# Nanobody recognition of an acidic loop on a glycosyltransferase

A tryptophan stood on a strand just ahead of a loop rich in asparagine, aspartate and glutamate. This patch belonged to a glycosyltransferase family 32 protein from Gammaproteobacteria, the target of a 122-residue nanobody. Every structure and binding outcome described here was computed rather than measured.

Target sequence: MDRIPKIIHYCWFGNNEKPKSVLKYIQGWKEKLPDYRFIEWNESNFDIECCDYVSQAYKAKKFAFVADYARLKALYEHGGIYLDTDVEVVKSFNELIEKNCADLILGFEEKNWVCTSTIIAKKENPFIKYFLNLYLNKQFISNNGKNDTTTNVNIMTNLLMDFGLTQENKAQKIKFKNSTISVLEQQYFSPMDYINRIDNRTINTLTVHHYDISWGNKREFIIRFFKLFIVRVFGRKLAKKFWDIIRGNSEQNN

Starting nanobody: QVQLQESGGGLVQAGGSLRLSCAASGTIGKNRRNGWYRQAPGKERELVASITKKGITFYADSVKGRFTISRDNAKNTVYLQMNSLKPEDTAVYYCAVILYNRDTGRFKAAYWGQGTQVTVSS

Residues were numbered sequentially along each chain, without an antibody numbering scheme. In the starting model, the binder's CDR2 lay against target residues including N42, E43, S44, I48 and E49, while CDR1 and CDR3 also touched that loop. Each trial was built on and compared with the baseline, the best design up to that point.

## CDR2 and CDR3 along the acidic loop

The first trial combined F to L at position 58, in CDR2, with F to Y at position 107, in CDR3. F58 had rested against target N42, E43 and S44, and F107 against target N45. This binder was predicted to underperform the baseline. No reliable bound arrangement emerged, and the effects of the two substitutions could not be separated.

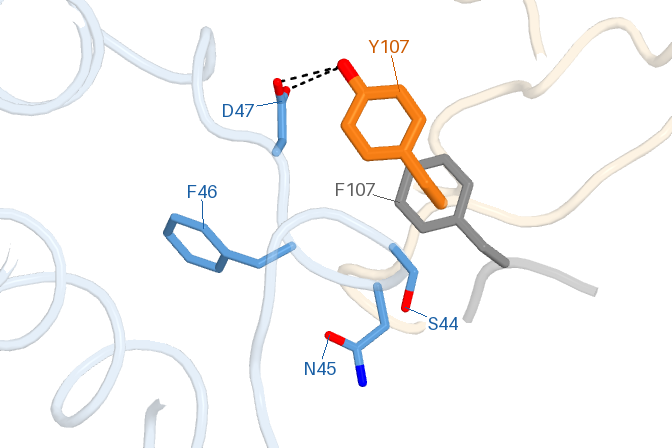
F to Y at position 107, with the old side chain gray, the new one orange, and target S44, N45, F46 and D47 blue. Throughout, dashed lines are the polar contacts of just the one model drawn; the description keeps to bonds found in a majority of the models.

Next came T to A at position 104, a CDR3 site with no steady target contact. The variant behaved as an improved binder in the predictions and became the baseline. The A104 backbone hydrogen-bonded to target H78, binder R106 settled against target W41 and N45, and binder F107 formed a backbone-to-backbone hydrogen bond with N45. Removing the branched threonine may have let CDR3 sit more closely.

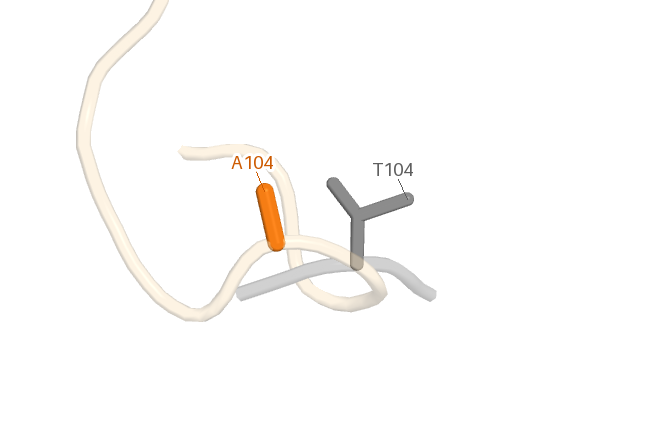
T to A at position 104, with no target residue close enough to be drawn.

F to L at position 107 replaced a ring that now touched target N45, F46 and D47. The modelled grip tightened, and leucine was carried forward. It kept those contacts and the backbone bond. Elsewhere, binder L47 met target S44 and binder T52 hydrogen-bonded to target E49, while losses included the salt bridge from binder D61 to target K18. The smaller side chain perhaps allowed a shift toward the acidic loop.

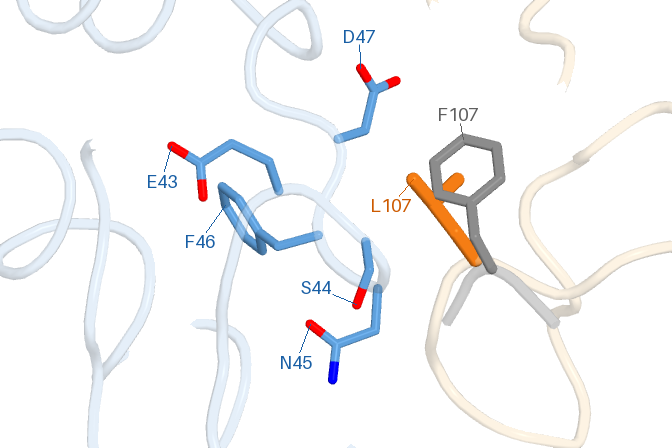
F to L at position 107, beside target E43 through D47.

## CDR3 at the target's E77 and H78

One trial paired Y to D at position 100 with A to M at position 104. Y100 had hydrogen-bonded to target E77, while A104 by then only grazed target H78. The predicted effect on affinity was strongly detrimental, and the binder could not be placed with confidence. Aspartate may have been repelled by E77, or methionine may have crowded the helix.

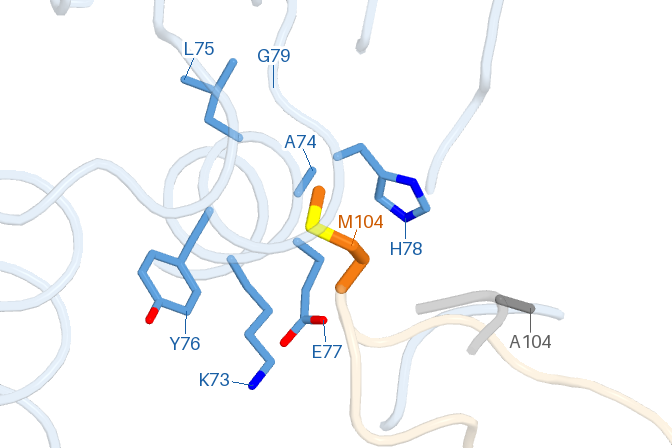
A to M at position 104, laid onto the earlier design's pose, near target K73 through G79.

Y to E at position 100 then replaced the same partner of target E77, with no other change. The computed verdict was greatly reduced binding, again without a dependable complex. Both acidic replacements removed a ring and brought a carboxylate toward a target glutamate, so charge repulsion was a plausible common cause.

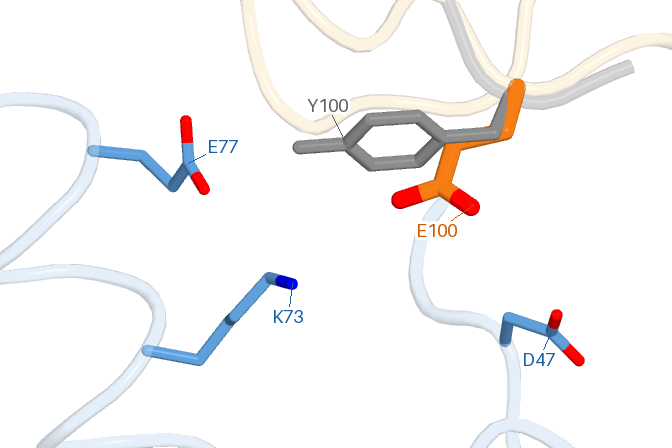
Y to E at position 100, with target D47, K73 and E77.

## CDR1 and CDR2 facing the target's E43 to E49

T to K at position 52 replaced a CDR2 threonine that touched target E49 and hydrogen-bonded to it. The binder carrying lysine fell short of the baseline in predicted binding. K52 formed salt bridges with target D47 and E49, and binder K53 also paired with E49. However, binder K54, I56 and R106 lost their packing against target E49, Y58 and N45, respectively. Accommodating the longer side chain apparently cost more than the charge pairs returned.

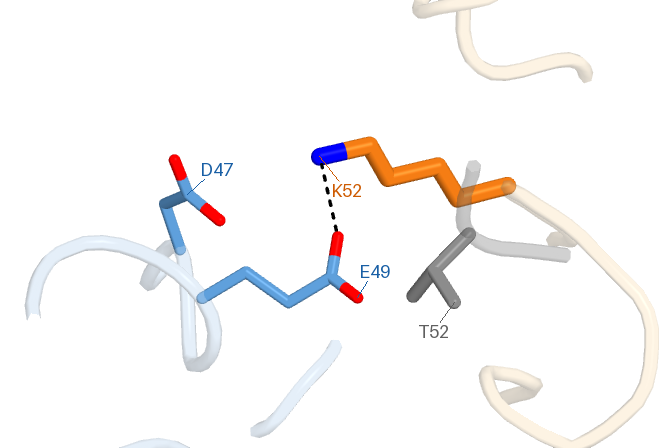
T to K at position 52, with target D47 and E49.

In CDR1, R to Y at position 33 changed a residue that hydrogen-bonded to the backbone of target E43. The variant was modelled as an improved binder and became the baseline. Tyrosine preserved that bond, while binder T52 gained contact with target I48 and the backbone of binder K54 bonded to target E49. A more rigid hydrogen-bond donor may have helped seat CDR2.

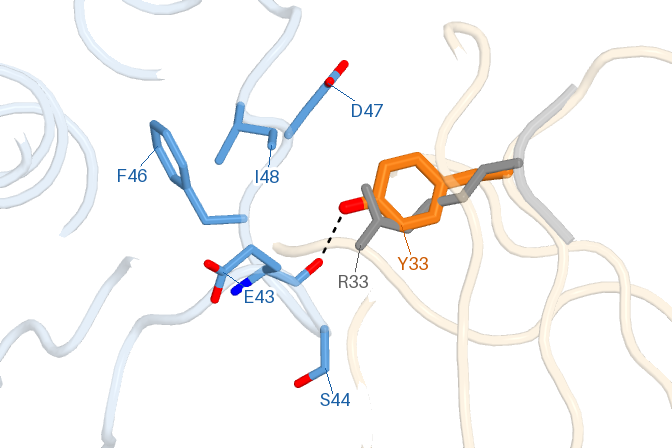
R to Y at position 33, among target E43, S44, F46, D47 and I48.

Y to E at position 33 then exchanged this new partner of the target's E43 backbone for an acid. The predicted grip loosened sharply, leaving no trustworthy pose. A charged glutamate cannot donate a hydrogen bond from its side chain as arginine and tyrosine can, and the acidic loop probably repelled it.

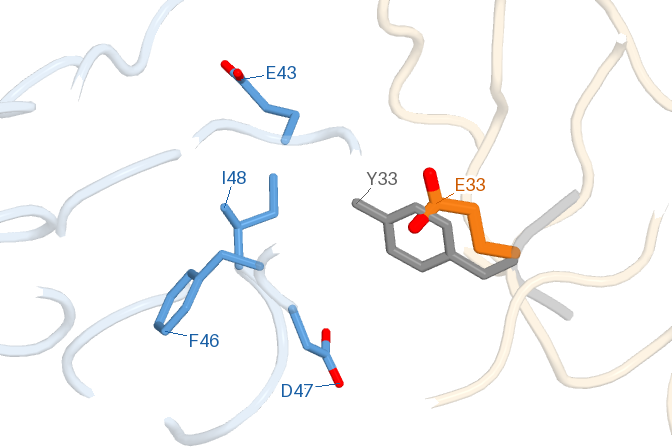
Y to E at position 33, laid onto the earlier design's pose, near target E43, F46, D47 and I48.

## Around the target's N45 and E49

L to F at position 107 restored the original residue where leucine lay against target N45, F46 and D47. The effect on computed affinity was severely detrimental, and no confident placement was found. Phenylalanine had been accommodated while the binder still carried R33, so its ring may have competed with Y33 for room along the loop.

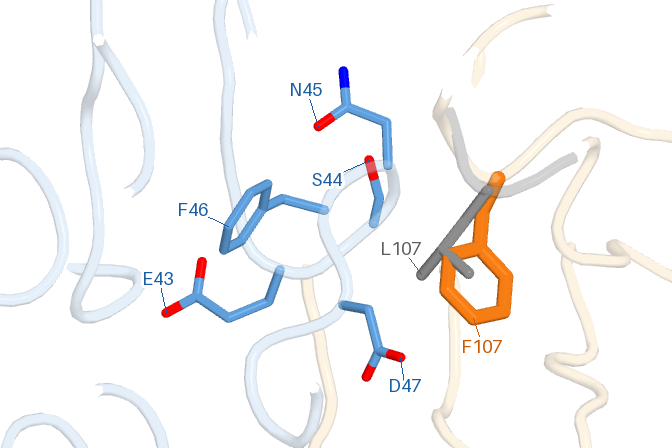
L to F at position 107, beside target E43 through D47.

K to R at position 54 altered a CDR2 residue that touched target E49 and bonded to it through the backbone. The predicted verdict was essentially unchanged binding, and lysine stayed. Arginine kept both interactions and added a hydrogen bond to target S55, while binder K53 gained a salt bridge to target D47. These polar additions may have done little more than repay the cost of displacing water.

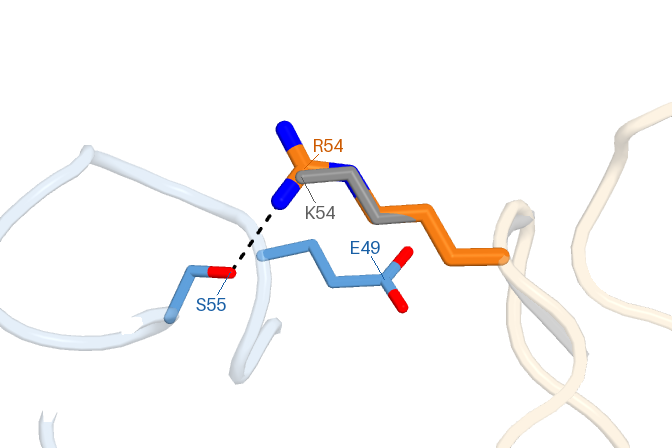
K to R at position 54, with target E49 and S55.

L to Y at position 107 again replaced the leucine lying across target N45, F46 and D47. This binder was predicted to underperform the baseline by a wide margin. Tyrosine kept the backbone bond but lost F46. Binder L47 and T52 lost contacts with the loop, and the salt bridge from binder D61 to target K18 returned. The ring seemed to push the binder back toward its starting arrangement.

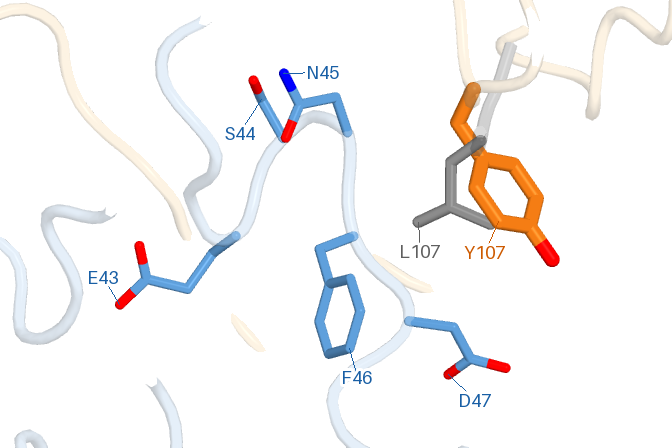
L to Y at position 107, beside target E43 through D47.

## Packing near the target's W41 and Y58

R to L at position 106 changed a CDR3 residue that leaned on target W41 and N45. In the predictions the variant behaved much like the baseline, and it was not kept. Leucine touched only W41, which suggested that the positive charge was dispensable here.

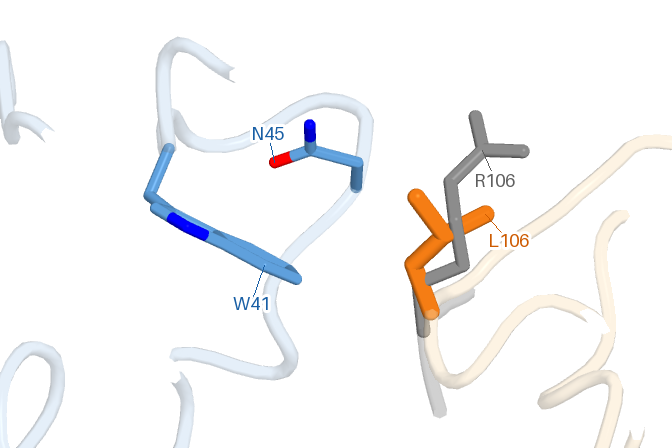
R to L at position 106, with target W41 and N45.

F to L at position 58, now made alone, removed a ring that contacted target N15, N42, E43 and S44. The modelled grip loosened greatly, and no reliable complex remained. Leucine probably lacked the broad, flat face needed to span both target loops.

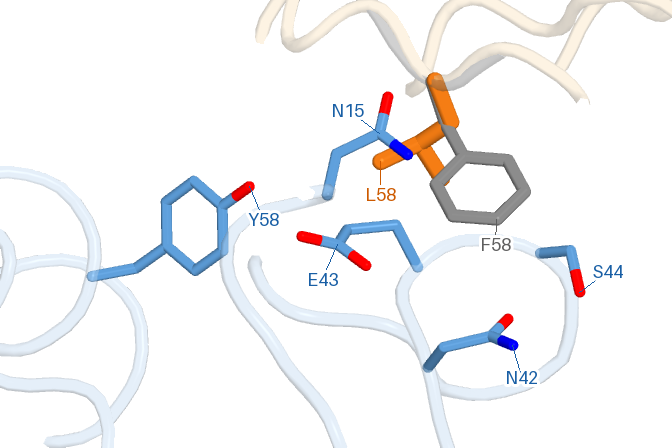
F to L at position 58, laid onto the earlier design's pose, near target N15, N42, E43, S44 and Y58.

I to F at position 56 came together with R to M at position 106. I56 had touched target I48 and Y58, and R106 target W41 and N45. The expected effect on affinity was beneficial, and both substitutions were kept. Each new residue retained its predecessor's partners, and F56 also reached target K59. Binder K54 gained a hydrogen bond to target S55, while binder K64 lost packing against target N15. The larger ring may have covered the helix better, although neither substitution was tested alone.

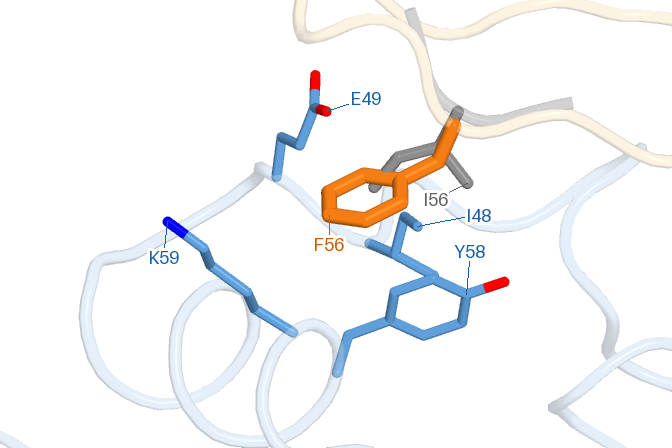
I to F at position 56, with target I48, E49, Y58 and K59.

## The interface as a whole

That variant was the best design overall, predicted to bind far better than the start. It carried R to Y at position 33, I to F at position 56, T to A at position 104, R to M at position 106 and F to L at position 107.

Final nanobody: QVQLQESGGGLVQAGGSLRLSCAASGTIGKNRYNGWYRQAPGKERELVASITKKGFTFYADSVKGRFTISRDNAKNTVYLQMNSLKPEDTAVYYCAVILYNRDAGMLKAAYWGQGTQVTVSS

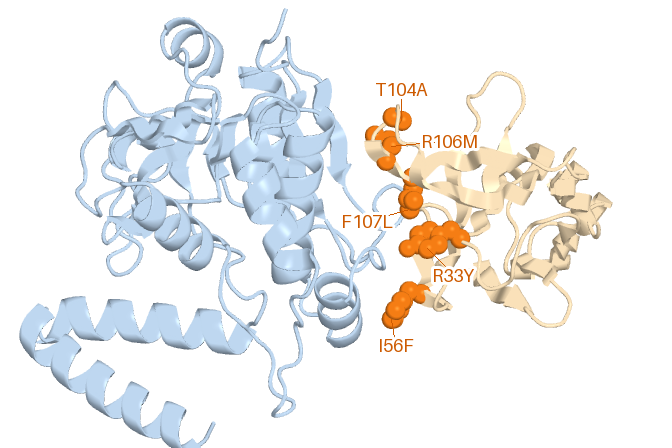
The whole final complex, with the target pale blue, the binder pale orange and the side chains that differ from the start as orange spheres.

CDR2 and CDR3 carried most of this confidently modelled interface. In CDR2, the predictions favored a small, polar threonine at 52 against target E49 and phenylalanine at 58, with lysine or arginine serving at 54. Phenylalanine at 56 was favored jointly with methionine at 106, which lay against target W41. In CDR3, they also favored tyrosine at 100 facing target E77, a small alanine at 104 and leucine at 107. Tyrosine was preferred at 33, although its hydrogen bond was not among the final contacts.

The predictions disfavored acids at binder positions 33 and 100, lysine at 52, leucine at 58 and aromatic rings at 107. Despite the site's acidity, they rewarded close packing and well-placed hydrogen bonds more than added positive charge.